The starting design is a 115-residue nanobody that sets its three binding loops against a largely helical patch of 6-carboxy-5,6,7,8-tetrahydropterin synthase.

Target sequence: MFAVKIRESIMIAHSLPDPFFGPAQNMHGATYVVDVEFQSPGLTAQNVVLDIGEAKAVTQKVLANLNYKNLDEEPQFSGQLTTTEFLAKHIHDEIKMITADVFSGTINVCLGETHDAWASYQGS

Starting nanobody: QLQLVESGGGLVQAGGSMRLSCAASRNIRNAEVGWHRQAPGKQRELVAKIFFSAITYADSVKGRFTISRDNTKNTVYLQMNSLKVEDTAVYYCAAYETSTNKAYWGQGTQVTVSS

In silico complex, binder last:
Amino acid sequence: MFAVKIRESIMIAHSLPDPFFGPAQNMHGATYVVDVEFQSPGLTAQNVVLDIGEAKAVTQKVLANLNYKNLDEEPQFSGQLTTTEFLAKHIHDEIKMITADVFSGTINVCLGETHDAWASYQGS
Amino acid sequence: QLQLVESGGGLVQAGGSMRLSCAASRNIRNAEVGWHRQAPGKQRELVAKIFFSAITYADSVKGRFTISRDNTKNTVYLQMNSLKVEDTAVYYCAAYETSTNKAYWGQGTQVTVSS
């Protein structure tokens, strides 16, 4: 399995209004390190997984839609608990859709809020 | 530095078709490129944009306009069908590069739809 990984970071504000989350029910900030990994069992004729410039451009564009936002104010997340796992899937789904014509492999999105706790989503 | 030059505008009868072209001075395959328009006395509005496989249309043009691009020619197109008088505007090409947080605009091309 070959891979290309792009690392970026975003800063967001949100609340998780469910008793399950205790203090996180209140508005708070989070900074995520975001790893987007493009995986393929084979290489192109140019011996790459995909163009790294394209992978970076798509990753940066998708993350720019979240960065420095209050997610509670984003209509696309209305009625949603924007947990780390939920955001990982959201980012995955956006990148998958945008790259459909240039990449057919597996995408794994991993978000870390702290150095020792991470959540991820891997689609098929 | 990126320069964008629109072409293909002019006068057309309602119900007619027209194709606009936006030629870029360098490779723009990693940029979000779109068409905006500004009718007299109105604010500039998004018409269509394209970024890799992602395409967005304003509701007012869905089913009538098609955005496409040719990366070998660094050119983005807007095919406008079933034109209405309300489509009369100056049409601007715009490109946005997230990596530099820079937006680039063309000078615009006039489209006039007569009844």
């Amino acid at each position: 399995m070959f891979a290309v990984k792009i690392r970026e970071s975003i800063m967001i504000a949100h609340s998780l209004p469910d008793p399950f989350f205790g203090p996180a029910q209140n508005m708070h900030g989070a900074t995520y390190v975001v790893d987007v990994e493009f995986q393929s069992p084979g290489l192109t004729a140019q011996n790459v997984v995909l163009d790294i410039g394209e992978a970076k451009a798509v990753t940066q564009k998708v993350l720019a839609n979240l960065n420095y936002k209050n997610l509670d104010e984003e209509p696309q997340f209305s009625g949603q608990l924007t947990t780390t796992e939920f955001l990982a899937k959201h980012i995955h789904d956006e990148i998958k859709m945008i790259t459909a014509d240039v990449f057919s492999g597996t995408i794994n999105v991993c978000l870390g809020e702290t150095h020792d706790a991470w959540a991820s989503y891997q689609g098929s | 530095q990126l320069q964008l030059v629109e072409s293909g505008g002019g006068l057309v009868q309602a119900g007619g078709s027209m194709r606009l072209s936006c030629a870029a001075s360098r490779n723009i395959r990693n940029a979000e490129v779109g068409w905006h328009r500004q009718a007299p006395g109105k604010q500039r509005e998004l018409v269509a944009k394209i970024f890799f496989s992602a395409i967005t249309y304003a509701d007012s043009v869905k089913g009538r306009f098609t955005i496409s691009r040719d990366n070998t020619k660094n050119t983005v197109y807007l095919q406008m069908n079933s034109l209405k008088v309300e489509d009369t505007a100056v049409y601007y090409c715009a490109a946005y590069e997230t990596s530099t947080n820079k937006a680039y605009w063309g000078q615009g091309t006039q489209v006039t739809v007569s009844s």

However plausible they seem, all structures and binding effects here are computed predictions, not measurements. Numbering is sequential along each chain rather than by an antibody scheme, and residues belong to the nanobody unless marked as the target's.

In CDR1, R29 forms salt bridges with target D51 and E54, while N30 rests on target E54 and A57, and E32 pairs with target K61. In CDR2, F51 lies against target V58, K61 and I98, and F52 against target E54, V58, I98 and V102. Beside them, S53 hydrogen-bonds to target I98 and D101. From CDR3, T98 leans on target Q60. This nanobody is the first working design, the reference from which each mutant is made and against which it is judged.

Per the model, combining R29→G, F52→L and S99→Y probably lowers affinity sharply. The mutant cannot be placed reliably, so only the old contacts offer clues. Glycine cannot form the salt bridges of R29, and leucine offers less surface than the F52 ring, while S99 only grazed target Q60. Their separate effects are unknown.

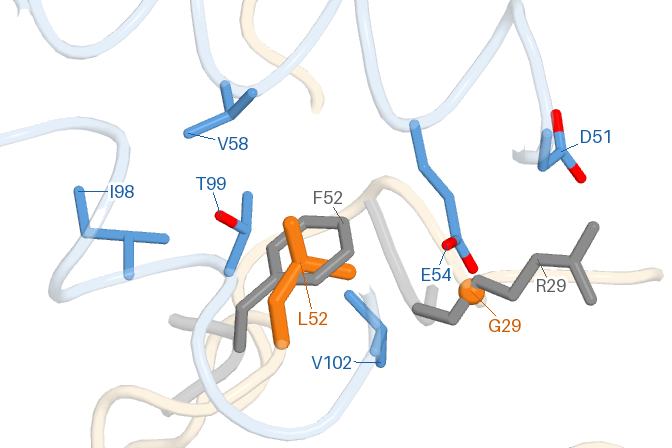
F52→L and R29→G near target D51, E54, V58, I98 and V102, with old side chains gray, new ones orange and target residues blue. Each close-up shows one of several predicted models, with close polar atoms joined by dashes; the text follows the consensus of the predictions, so the two can differ.

Once S53→A, T98→P and K102→T are made, binding is expected to increase. A53 gives up the serine hydroxyl but hydrogen-bonds through its backbone to target I98 and D101. P98 reaches beyond target Q60 to A57 and K61 on the same helix, while Y96 gains contact with target K61 and S99 forms a backbone hydrogen bond to target Q60. Proline may hold CDR3 in a shape that suits this helix. Position 102 has no lasting contact before or after. All three mutations enter the working design.

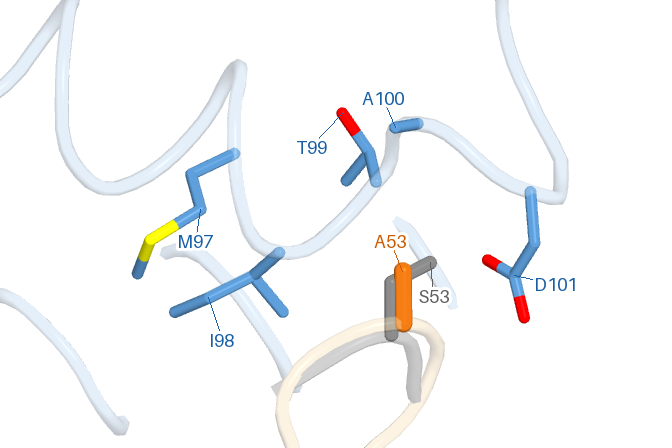
S53→A beside the target stretch from M97 to D101.

If we introduce N30→F, F51→L and N101→V, we see much looser predicted binding, and no dependable pose emerges. Phenylalanine may crowd target E54 and A57, where N30 sat, and leucine may cover target V58 and I98 less well than a ring. N101 had no stable contact to lose.

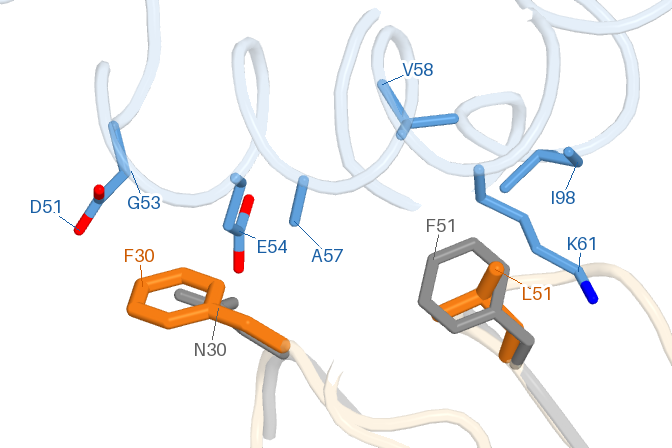
N30→F and F51→L with target E54, A57, V58, K61 and I98.

The computed consequence of N30→W, F51→Y and Y96→E is greatly weakened binding. Y51 keeps the partners of F51, but W30 loses touch with target E54 and A57. E96 leaves target K61 despite their opposite charges. CDR3 also loses the contact of P98 with target A57 and the S99 hydrogen bond, suggesting a poorer fit along the helix.

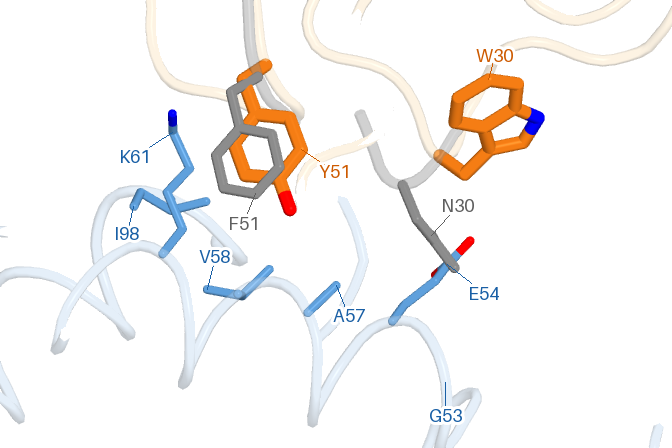
F51→Y and N30→W with target E54, A57, V58, K61 and I98.

Predicted affinity following N30→T, A31→L and A103→D turns out higher. T30 rests on target E54 and A57 just as asparagine did, and positions 31 and 103 make no persistent contact, so the contacts do not explain the gain. This mutant becomes the working design.

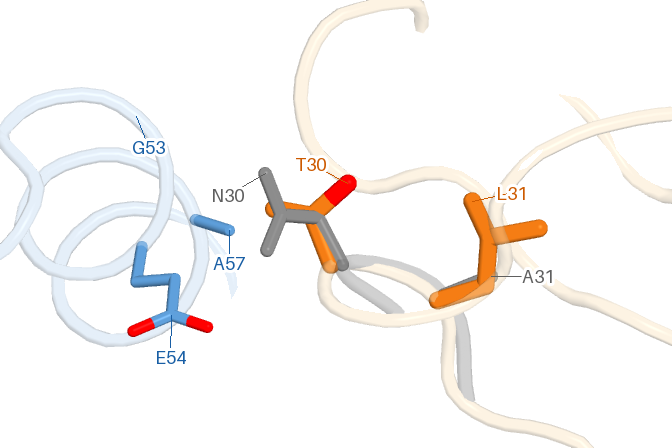
N30→T and A31→L near target G53, E54 and A57.

The modelled affinity conferred by F51→M, A54→W and P98→I trails that of the working design by a wide margin. M51 touches target A57 and K61 but leaves the hydrophobic target pair V58 and I98, a plausible cost. W54 meets target I98 as alanine did. The new isoleucine loses target A57, Y96 parts from target K61, and K49 comes near that lysine's like charge.

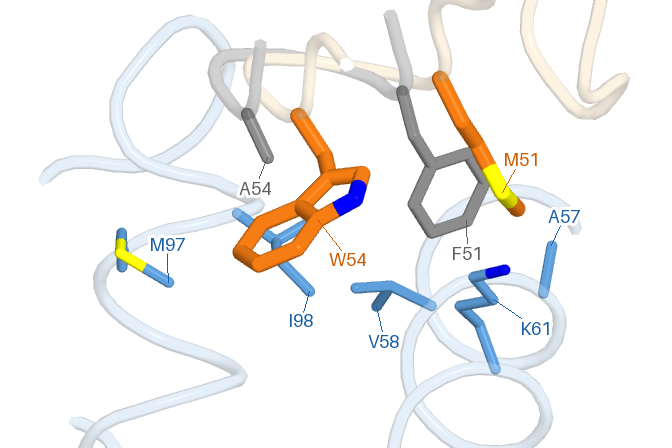
F51→M and A54→W with target A57, V58, K61, M97 and I98.

Per the model, D103→Y probably leaves affinity about the same. Neither side chain holds a contact with the target, which may be why so large a chemical change is tolerated. The working design keeps D103.

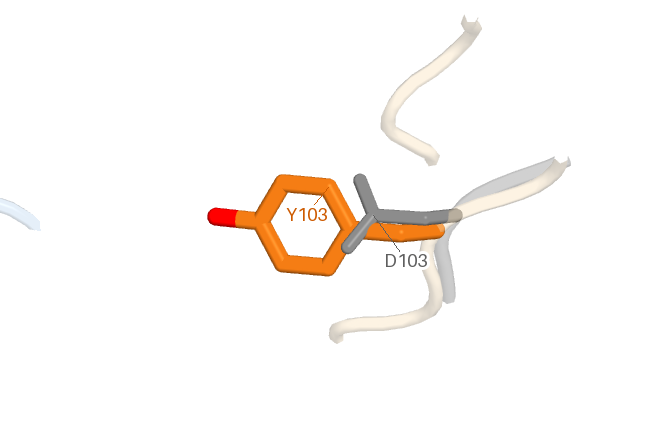
D103→Y, with no target residue near enough to be drawn.

Once T30→V, A53→M and A54→I are in place, binding is expected to decrease. Packing actually spreads, as V30 adds target G53, I54 adds target M97, and E32 settles against target K61. However, M53 lacks the backbone hydrogen bonds that alanine made to target I98 and D101. The bulkier side chains may hold the backbones apart, costing more than the new packing repays.

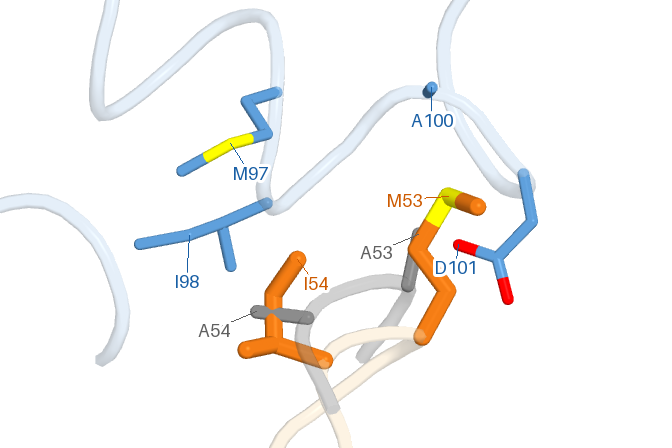
A53→M and A54→I beside target M97, I98, A100 and D101.

If we introduce F52→K alone, the prediction is far looser binding, with no trustworthy placement on the target. The ring lay against target V58, I98 and V102, and a charged amine is probably costly to bury among such nonpolar side chains, even with target E54 nearby.

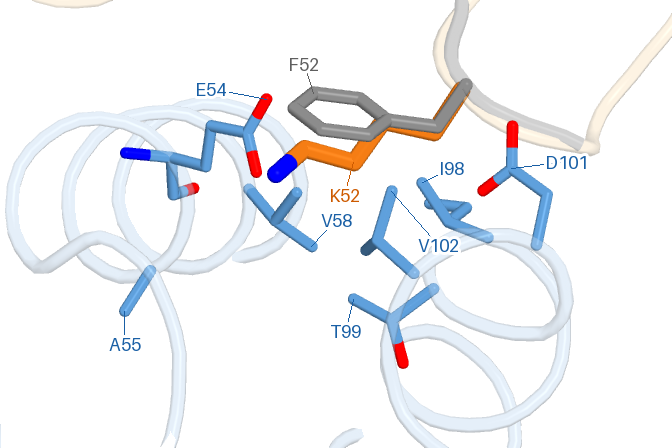
F52→K laid onto the working design's pose, among target E54, V58, I98 and V102.

The predicted consequence of F52→S is severely weakened binding. Serine hydrogen-bonds to target E54 and the backbone of target I98, but no longer reaches target V58 or V102. The salt bridge from R29 to target E54 and the bond from A53 to target D101 also disappear. New polar bonds seem a poor exchange for a ring that fills this site.

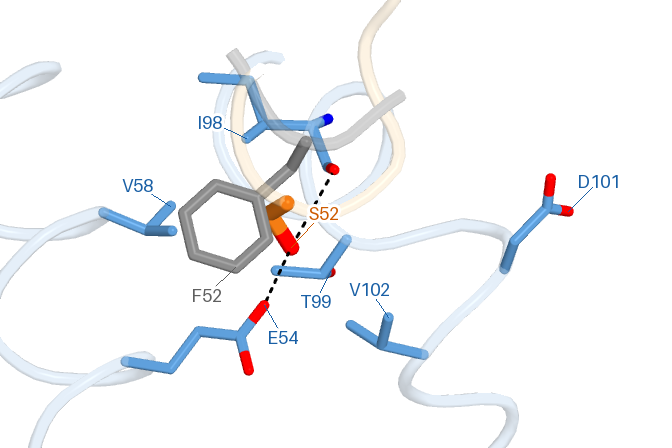
F52→S among target E54, V58, I98, D101 and V102.

Computed affinity following R29→H, T30→I and F51→V turns out far lower, and the pose is uncertain. Histidine, shorter and mostly neutral, is unlikely to keep the salt bridge to target E54, and valine probably cannot span target V58, K61 and I98. The part played by I30 cannot be separated.

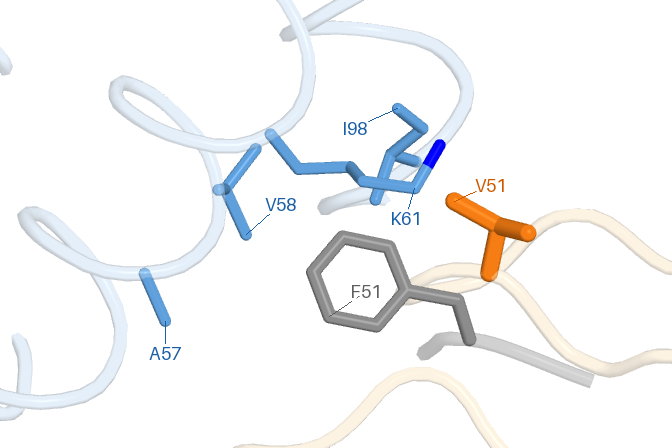
F51→V laid onto the working design's pose, with target A57, V58, K61 and I98.

The predicted affinity conferred by T30→R trails that of the working design. Arginine keeps target E54 and A57, adds target G53 and forms a salt bridge with target D51, so the contacts do not account for the loss. Ordering a long, charged side chain and stripping its water may cost more than the bridge returns.

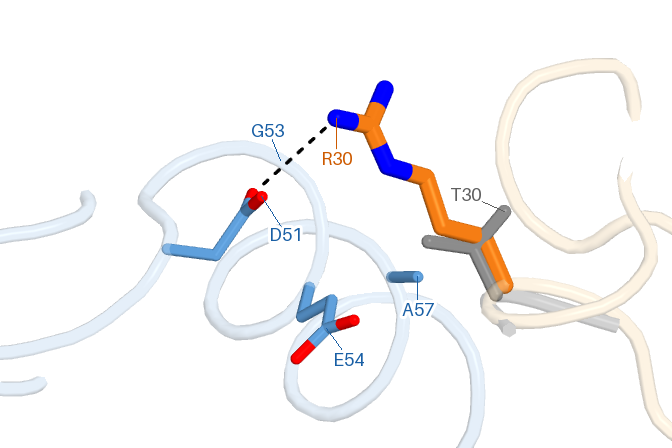
T30→R with target D51, G53, E54 and A57.

Per the model, the set R29→G, A53→L and A54→G probably lowers affinity greatly. No reliable complex results. The glycines remove the side chains that met target E54 and I98, while leucine adds bulk where the backbones approach closely, and any of these could contribute.

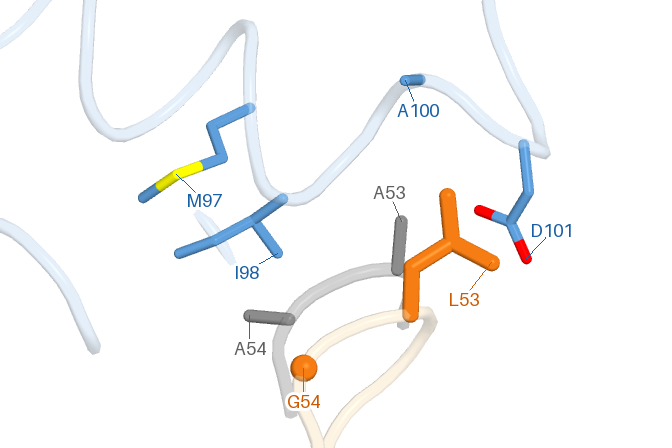
A53→L and A54→G near target M97, I98, A100 and D101.

Once T30→L is made, binding is expected to increase. Leucine retains target E54 and A57 and extends to target G53, while R29 and E32 gain packing against their salt-bridge partners. Glycine and alanine leave a shallow, nonpolar surface on the target helix, which leucine can plausibly cover without the penalty of arginine's charge. L30 joins the working design.

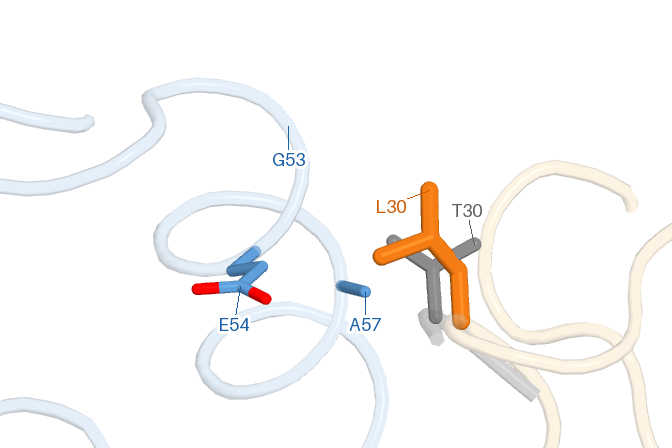
T30→L against target G53, E54 and A57.

If we introduce L30→F, A53→E and A54→S, we see much looser binding in the model. F30 keeps the partners of leucine, but E53 loses the backbone hydrogen bonds and brings its negative charge close to target E54. Positions 52 and 54 both let go of target I98, and R29 loses its salt bridge. Repulsion and a displaced CDR2 are likely contributors.

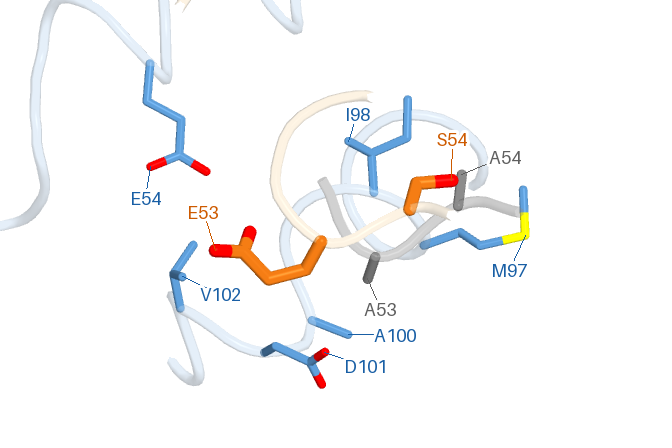
A53→E and A54→S with target E54, I98, A100, D101 and V102.

The modelled consequence of F51→Y, F52→Y and P98→N is much weaker binding. The rings keep most of their partners, and Y52 adds a hydrogen bond to target E54. Yet N98 only brushes the helix that proline lay against, L30 loses target G53 and A57, and A53 loses its bond to target D101. The added hydroxyls, the missing proline or both may unseat the loops.

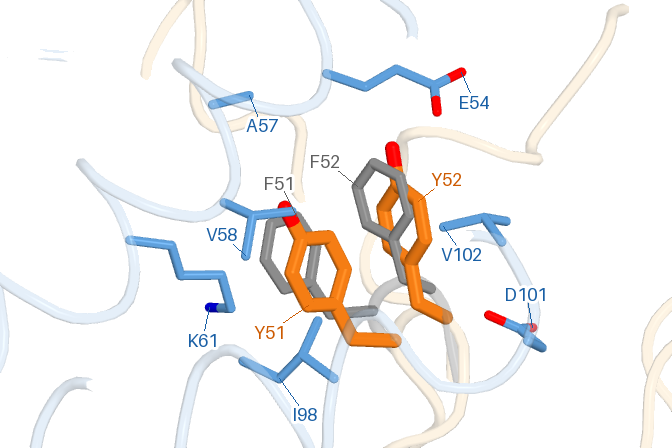
F52→Y and F51→Y among target E54, V58, K61, I98 and V102.

Predicted affinity following A53→S, P98→T and D103→A, all returns to starting residues, turns out far lower. Serine makes additional hydrogen bonds, but T98 loses target A57, Y96 loses target K61, and A54 loses target I98. Since position 103 tolerated tyrosine, the cause more likely lies at 53, 98 or both.

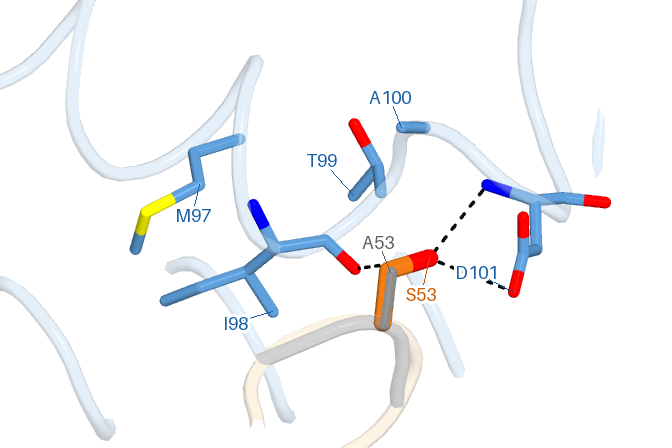
A53→S beside target residues M97 through D101.

The computed affinity conferred by R29→H, F51→N and A54→D falls far below that of the working design, and the mutant finds no convincing pose. Two nonpolar neighbors of target I98 become polar or charged, and the arginine paired with target E54 is gone, so both packing and charge pairing probably suffer.

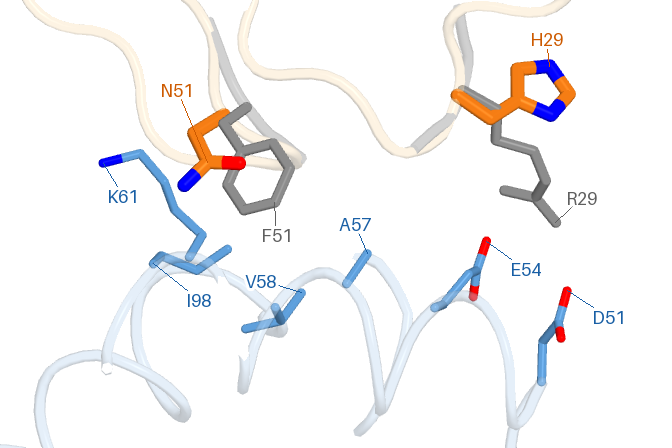
F51→N and R29→H laid onto the working design's pose, near target D51, E54, V58, K61 and I98.

Per the model, combining R29→N, L30→K and P98→S probably lowers affinity steeply. N29 scarcely reaches target E54 and cannot form a salt bridge. K30 keeps the partners of leucine but brings a charge to them. S98 trades packing on target A57, Q60 and K61 for a hydrogen bond to target Q60, apparently too little compensation.

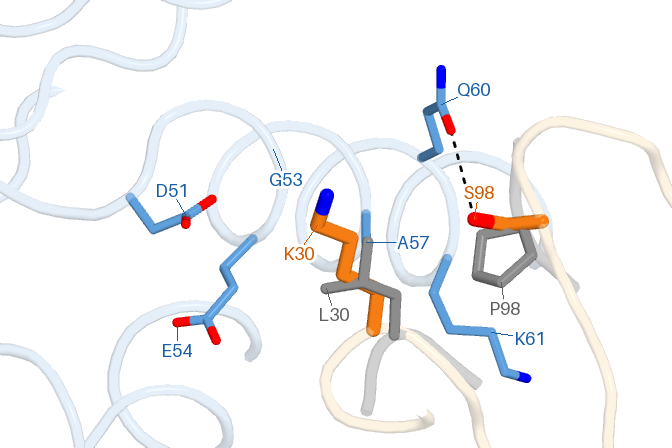
L30→K and P98→S with target G53, E54, A57, Q60 and K61.

The best design is therefore the one reached with T30→L, and it is predicted to bind far better than the starting nanobody. Overall it carries N30→L, A31→L, S53→A, T98→P, K102→T and A103→D.

Final nanobody: QLQLVESGGGLVQAGGSMRLSCAASRNIRLLEVGWHRQAPGKQRELVAKIFFAAITYADSVKGRFTISRDNTKNTVYLQMNSLKVEDTAVYYCAAYEPSTNTDYWGQGTQVTVSS

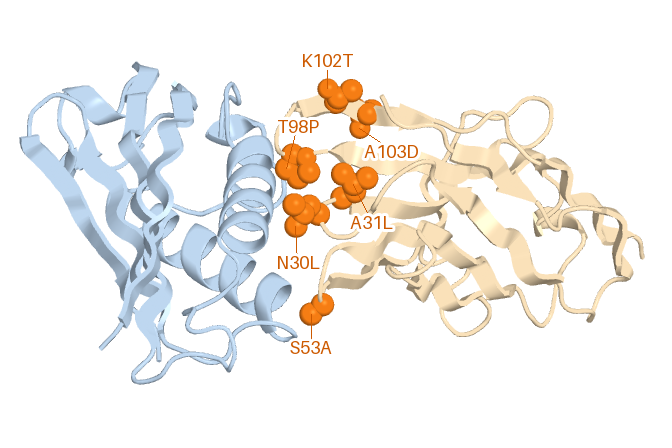
The whole final complex, with the target pale blue, the nanobody pale orange and side chains that differ from the start as orange spheres.

For this target, the predictions favor a hydrophobic center, with F51 and F52 covering target V58, I98 and V102 between them. The evidence is firmest at 52, where lysine and serine each cause a large predicted loss on their own. Every replacement at 51 also fares badly, though always alongside other mutations. Next to these rings, the favored designs have alanine at 53 and 54, which appears to let CDR2 approach closely enough for backbone hydrogen bonds to target I98 and D101.

Along the target helix, the predictions favor leucine at 30 over threonine or arginine. They also favor proline at 98 with Y96 against target K61, although neither position is tested alone. R29 and E32 supply charges complementary to target E54 and K61, while positions 31, 102 and 103 make no lasting contact. The changes to avoid are smaller or polar residues at 51 and 52, bulk or negative charge at 53 and 54, and removal of R29 or P98. On this surface, an extra hydrogen bond or salt bridge is no guarantee of better predicted binding, particularly when it comes at the expense of close nonpolar packing.